Interviewer: The target is large ribosomal subunit protein bL21 from Candidatus Levybacteria, possibly just one domain of it.

Its sequence is: MEYAVVKLGGRQYKVSMGSIIEIDRISIKKDEEVILDDVLLWVSDGQVKIGKPILPNIKIKAKVIDHIKGDKIKVAKFKSKVRYRRAMGFRPLFTKLEIKKIEISPSDVKSIKSKKPLAKTK

The starting design, an 85-residue minibinder, is: GKYTFEVKPKKDGDDKFLEVTITYIDDNGKEPVPLKQTFRDVKDENGNPIFEMTGPTKKQIEVFDEMSADDLFELKEMLLLWLNQ

Predicted complex (target, then binder):
Amino acid sequence: MEYAVVKLGGRQYKVSMGSIIEIDRISIKKDEEVILDDVLLWVSDGQVKIGKPILPNIKIKAKVIDHIKGDKIKVAKFKSKVRYRRAMGFRPLFTKLEIKKIEISPSDVKSIKSKKPLAKTK
Amino acid sequence: GKYTFEVKPKKDGDDKFLEVTITYIDDNGKEPVPLKQTFRDVKDENGNPIFEMTGPTKKQIEVFDEMSADDLFELKEMLLLWLNQ
């Protein structure tokens, strides 16, 4: 079984191929690909590798499948002798990502790298 | 239940590694069963420093498969904390 733990927006997500995760909204269009590169840990075929602090040779390809609003959350503030007029309605904004591929590729800061002009994250 | 982690340095001849004791504390059972796992401070194929589990058993891998993202993050932080002391 192959999976990784990736850090996104201050949270950690355990993902494998085909996983769908909901993250804080990002400004990438639906159906576009996102590269996740803050990979903390990777497990495959009896191997366990843990980054110090990341595993830079592992990239995760994901696809934006939807942008959604979460359930309405009431926000109420109470101060001393004054009550705010009413609870405010708020719906947090999320993006659904589908994990398409976990790629293991070399990362070498001393060698000549192949140029990837369309990379969205680096 | 929850997982707890304890990290100790270990030595086998000239080889040094970190031993992690992973204990699952079951709300029902009361008998925690510790599982020991070992990691080496090594470099990957590109020279990047990593921790790599050494000689994992199927049971040890199954425990990792059961841990949440938060459990795995805590384990990583414990390994890093020990190394920096």

Where does it sit?

Designer: Its fourth strand pairs with the target strand running through Val48 and Ile50, while its helices lie against the target's Tyr3, Lys14, Leu40 and their neighbours. All structures here, and all verdicts on whether binding rises, falls or holds, are computed rather than measured.

Interviewer: Each candidate mutates the binder and is compared with the current lead, initially the starting design. What does M67E do?

Designer: Met67, in a loop, hydrogen-bonds through its backbone to target Lys14. The candidate scores far below the current lead, and no reliable pose emerges. Glutamate could make the same backbone bond, so the contacts don't explain this; methionine may support the binder's own fold.

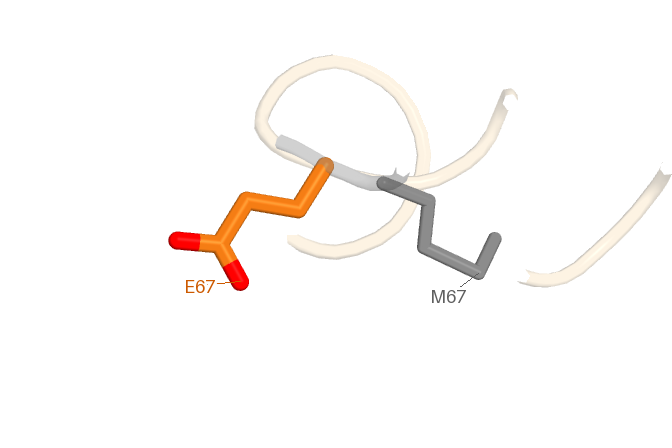
M67E is shown with no target residue near enough to draw; close-ups colour the old side chain gray, the new one orange and target residues blue. The close-ups each come from a single predicted structure, whose polar contacts are dashed; the text goes by what most predictions agree on, which may be fewer bonds.

Interviewer: What about V7I, K16P, M53L and L81K together?

Designer: Only Met53 has a steady contact, pairing backbones with target Val48 and resting against it. Predicted binding is essentially unchanged. Leu53 does both jobs, suggesting that either greasy side chain serves.

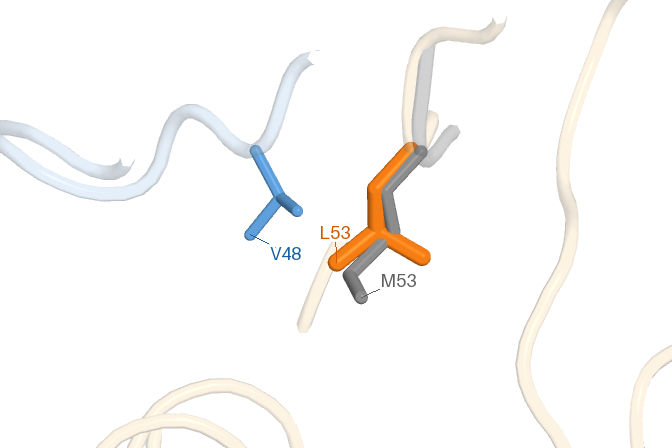
M53L is shown beside target Val48.

Interviewer: And F17Y?

Designer: Phe17, on the second strand, has no lasting hold on the target. The predicted effect is neutral. Tyrosine makes no steady contact either, so its hydroxyl probably adds nothing to the interface.

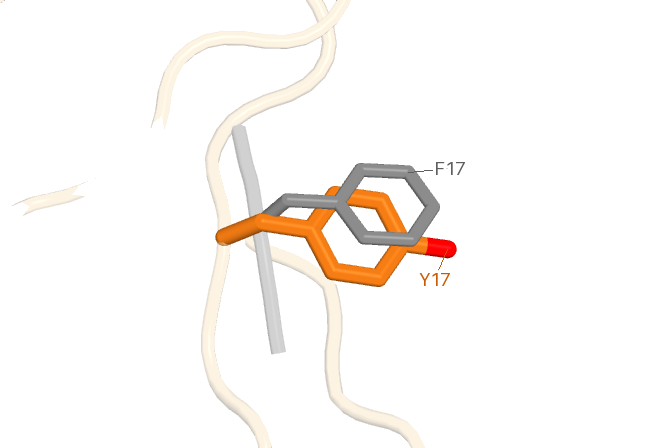
F17Y is shown with no target residue in drawing range.

Interviewer: How do F51Y, E52M, D65S and L80D fare?

Designer: Phe51 pairs with target Ile50 and leans on it and Lys52. Glu52 touches target Lys49, Asp65 hydrogen-bonds to Tyr3 and Lys14, and Leu80 meets Lys52. The candidate is predicted to bind worse. Tyr51 and Met52 keep their contacts, but Ser65 loses target Tyr3, Asp80 merely grazes Gly51, and binder Phe64 loses its backbone bond to Lys14. Those losses may be responsible, though no mutation is isolated.

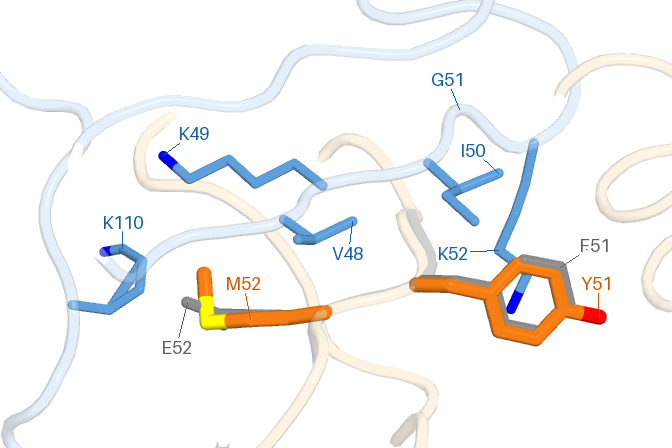
F51Y and E52M are shown near target Lys49, Ile50 and Lys52, with the old binder laid onto the new pose.

Interviewer: Take F39Q, F51R, F64H and F73A.

Designer: These phenylalanines cover, in order, target Ile50; Ile50 and Lys52; Val48; and Gln12 and Leu40. Phe64's backbone also bonds to Tyr3 and Lys14. The predicted effect is strongly negative, with no dependable pose. Removing so much hydrophobic surface plausibly undermines the interface, the fold or both.

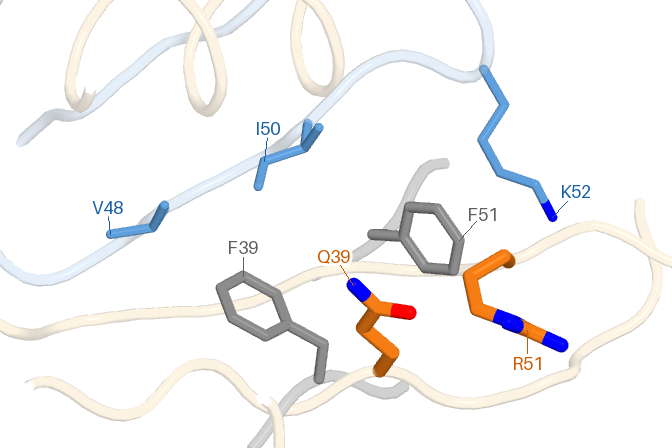
F51R and F39Q are shown near target Val48, Ile50 and Lys52, with the variant laid onto the earlier pose.

Interviewer: What happens with N46D?

Designer: Loop residue Asn46 only brushes target Asn57 and the stretch around Pro106. The candidate scores level with the current lead. Aspartate sits just as loosely, probably too peripheral for its charge to matter.

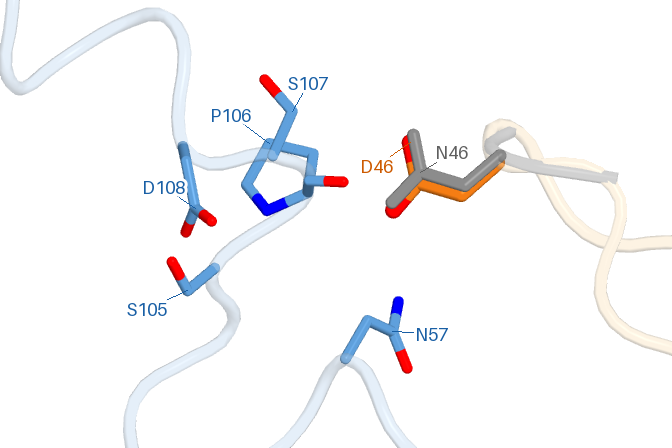
N46D is shown near target Asn57, Pro106 and Ser107.

Interviewer: And N46D combined with N48D, I61V and F73L?

Designer: Besides Asn46's glancing contacts, Asn48 touches target Pro56, Ile61 sits on Gly46, and Phe73 covers Gln12 and Leu40. This scores below the current lead. Asp46 meets target Ser107, Asp48 keeps Pro56 and Leu73 adds Val5, but the shorter Val61 hardly reaches Gly46. Hydrogen bonds from binder Phe64 to Lys14 and Asp65 to Tyr3 disappear, so the smaller side chains may seat the helices less well.

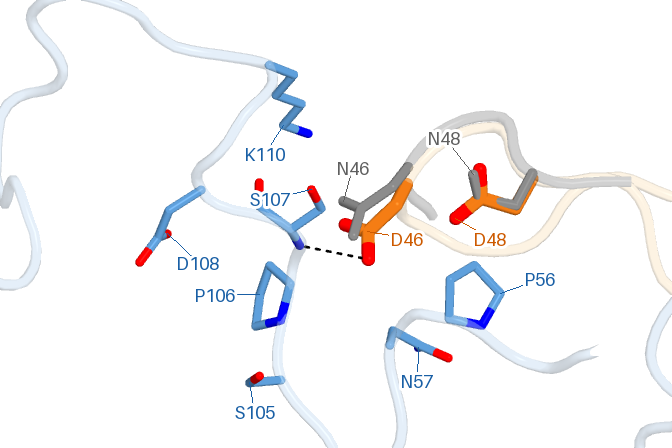
N46D and N48D are shown near target Pro56, Asn57 and Ser107.

Interviewer: What comes of F51E with E66K?

Designer: Phe51 holds target Ile50 and Lys52, while Glu66 only skims Lys14. The predicted effect is negative. Lys66 remains marginal, but Glu51 pairs its backbone with target Lys52 instead of Ile50 and loses the ring's packing. That shifted strand pairing is the likelier cause.

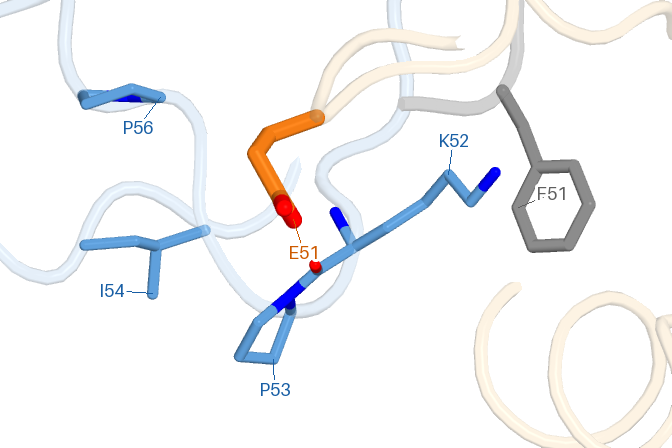
F51E is shown near target Lys52 and Pro53, with the old binder laid onto the new pose.

Interviewer: What about W82Y?

Designer: Trp82, on the second helix, has no steady partner on the target. Predicted binding holds about even. Tyr82 has none either, so the interface seems indifferent to this swap of rings.

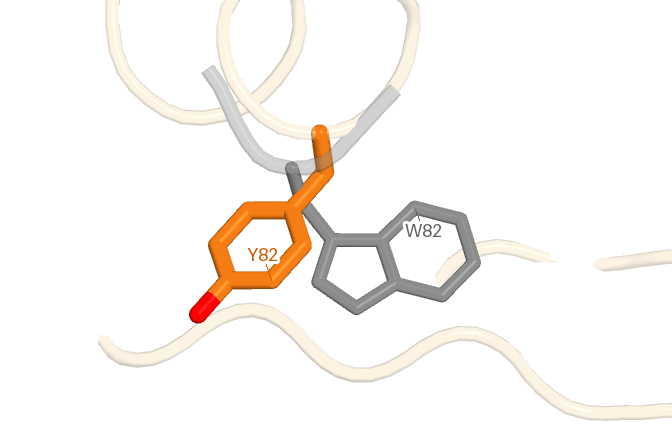
W82Y is shown without any target residue close enough to draw.

Interviewer: Consider D41S, N46D, D65N and D70E.

Designer: Asp41 forms a salt bridge with target Lys52, Asp65 bonds to Tyr3 and Lys14, and Asn46 and Asp70 make only faint contact. The predicted effect is negligible. Ser41 hydrogen-bonds to target Lys52, Asp46 engages Pro106 and Ser107, Asn65 preserves aspartate's bonds, and Glu70 stays marginal. Hydrogen bonding may therefore suffice at 41 and 65 without a charge.

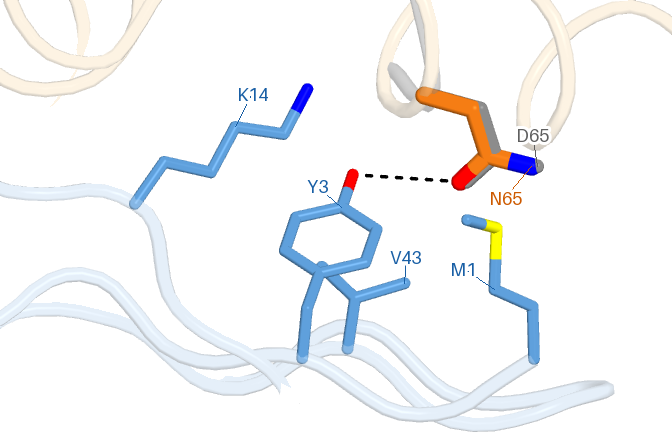
D65N is shown near target Tyr3 and Lys14.

Interviewer: And E66D?

Designer: Glu66, on the first helix, scarcely meets target Lys14. The candidate scores about the same as the current lead. Aspartate keeps the charge and the faint contact, so presumably little changes.

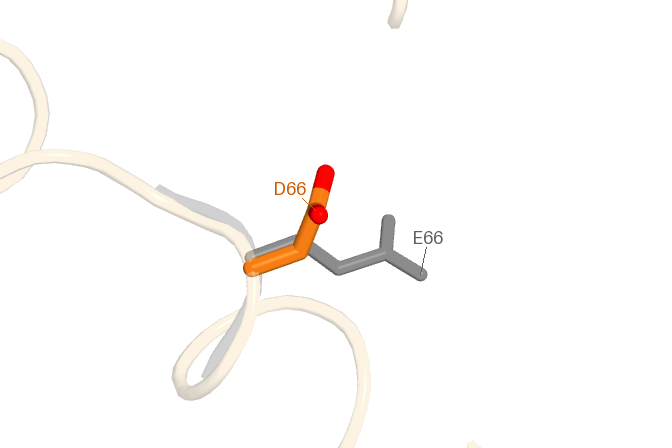
E66D is shown with no target residue drawn.

Interviewer: What do G55R and L83E do?

Designer: Gly55 is a loop residue without steady target contact; Leu83, late in the second helix, lies against target Lys52. The pair is predicted to bind better and becomes the current lead. Glu83 keeps the packing and adds a salt bridge to that lysine. This is the likelier source of the gain, since Arg55 finds no stable partner, but the mutations aren't separated.

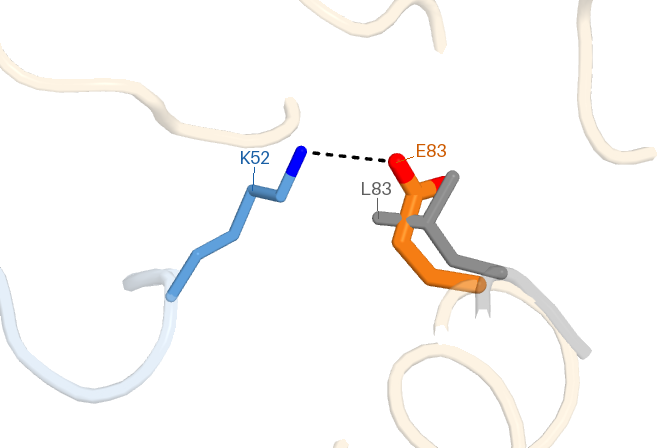
L83E is shown beside target Lys52.

Interviewer: How about F51H, F64L, A69D and L80M?

Designer: Phe51 covers target Ile50 and Lys52, Phe64 covers Val48 and bonds to Tyr3 and Lys14, Ala69 nestles against Gln12, Tyr13 and Lys14, and Leu80 touches Lys52. The predicted effect is negative. His51 retains its contacts, Asp69 adds a bond to target Lys14's backbone and Met80 reaches Pro53, but Leu64 loses the Lys14 bond. Burying more polar groups at 51 and 69 may cost more than the added contacts return.

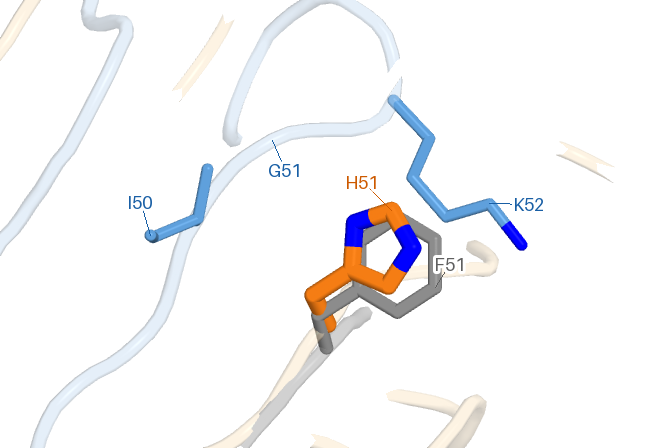
F51H is shown beside target Ile50, Gly51 and Lys52.

Interviewer: What does A69R do alone?

Designer: Ala69 fits against target Gln12 through Lys14. The candidate is predicted to bind worse. Arg69 bonds to Gln12's backbone but no longer rests on Lys14, and the Phe64 bond to target Lys14 and Asp65 side-chain bond to Tyr3 vanish. The spot probably favors something small and uncharged, consistent with the A69D candidate.

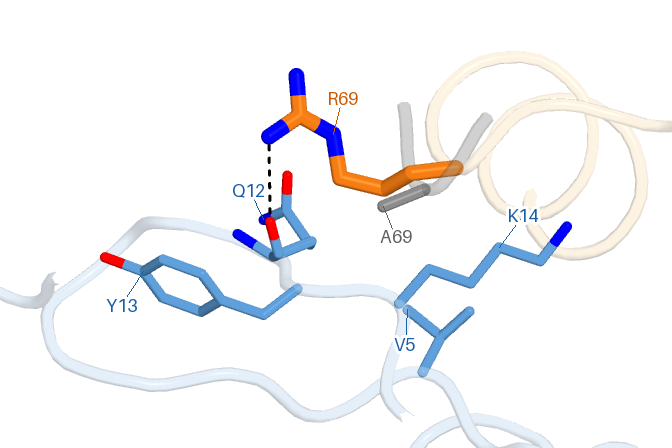
A69R is shown near target Val5, Gln12, Tyr13 and Lys14.

Interviewer: And K76L?

Designer: Lys76, midway along the second helix, lies across target Leu40, Ile50 and Pro53 and hydrogen-bonds to Pro53's backbone. The candidate scores above the current lead and replaces it. Leucine gives up that bond but touches the same residues, while binder Phe64 gains target Leu41 and Leu79 gains Ile50. This greasy patch likely prefers hydrocarbon to a partly buried charge.

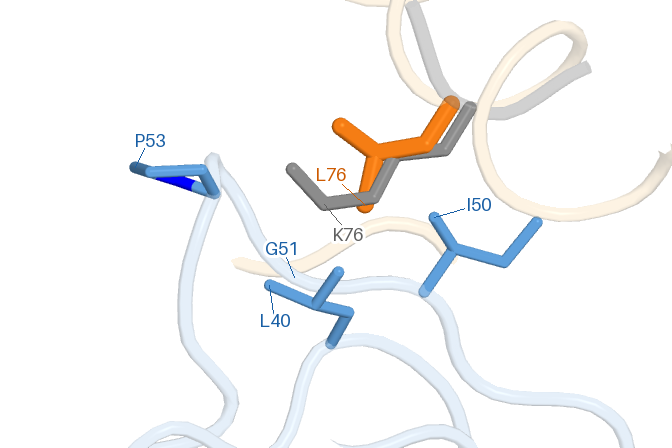
K76L is shown among target Leu40, Ile50, Gly51 and Pro53.

Interviewer: What about I61M?

Designer: Ile61, on the first helix, rests on target Gly46. The predicted effect is negative. Methionine also reaches target Val48, but binder Phe39 loses that residue and Phe64 loses its backbone bonds to Tyr3 and Lys14. The longer side chain may nudge the helix out of place. With valine hardly reaching Gly46 earlier, isoleucine's size seems apt.

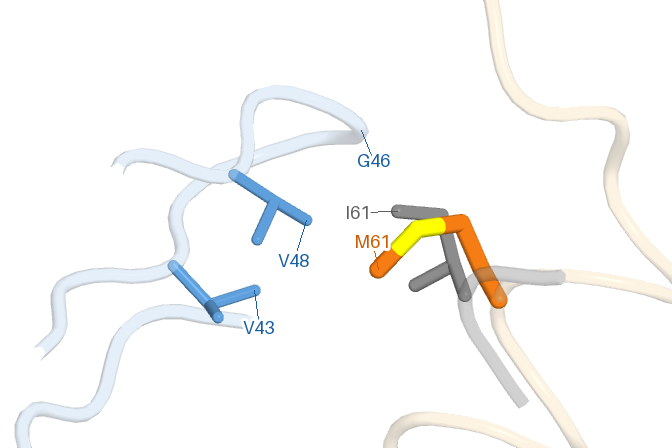
I61M is shown near target Val43, Gly46 and Val48.

Interviewer: How do V7I, D26P, D41S and F73Y fare?

Designer: Val7 and Asp26 lack steady target contacts, Asp41 bridges to target Lys52, and Phe73 covers Gln12 and Leu40. The candidate is predicted to bind better and becomes the current lead. Tyr73 keeps the ring's packing and adds a hydrogen bond to target Lys7, while Ser41 hydrogen-bonds to Lys52. Ile7 and Pro26 still make no steady contact. V7I and D41S appeared in neutral candidates, so the new hydroxyl or a proline-stiffened loop may explain the gain, though neither is isolated.

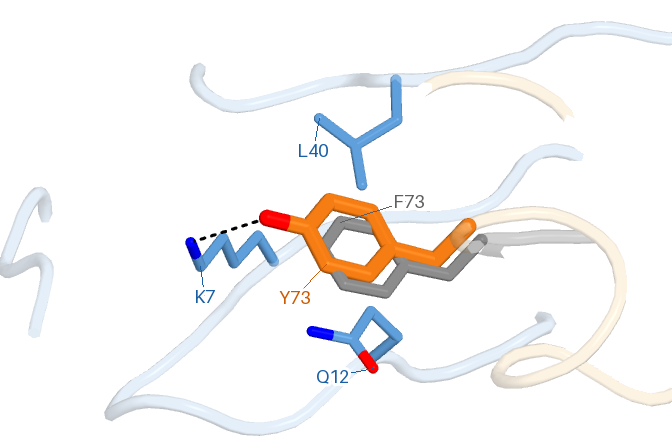
F73Y is shown beside target Lys7, Gln12 and Leu40.

Interviewer: Which design is best overall?

Designer: That one, carrying G55R, L83E, K76L, V7I, D26P, D41S and F73Y. It scores far above the starting design, and its interface is predicted with confidence.

Its sequence is: GKYTFEIKPKKDGDDKFLEVTITYIPDNGKEPVPLKQTFRSVKDENGNPIFEMTRPTKKQIEVFDEMSADDLYELLEMLLLWENQ

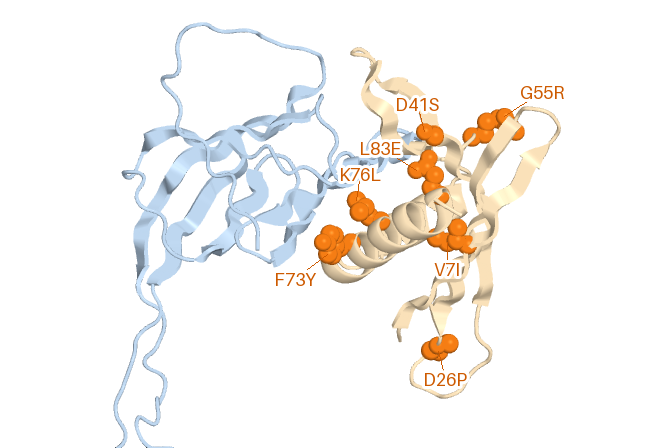
The final complex is shown with the target pale blue, the binder pale orange and side chains that differ from the start as orange spheres.

Interviewer: So what does this target want from a binder?

Designer: The predictions favor a paired strand with hydrophobic cover: Phe51 on target Ile50, methionine or leucine at 53 on Val48, and Phe39 and Phe64 alongside. They favor Ile61 against target Gly46, little Ala69 against Gln12 through Lys14, Leu72 on Val5 and Leu41, and Leu76 on the patch formed by Leu40, Ile50 and Pro53.

Around that core, they favor polar partners for the target's lysines: Glu83 and serine or aspartate at 41 for Lys52, and Tyr73 for Lys7. Aspartate or asparagine at 65 keeps the hydrogen bonds to target Tyr3 and Lys14.

They disfavor glutamate at 67, bulk or charge at 69, methionine at 61, charge at 51 or 76, and stripping several aromatic rings at once. Every modelled pose that loses binder position 64's backbone bond to target Lys14 scores below the design it came from, even where new contacts appear.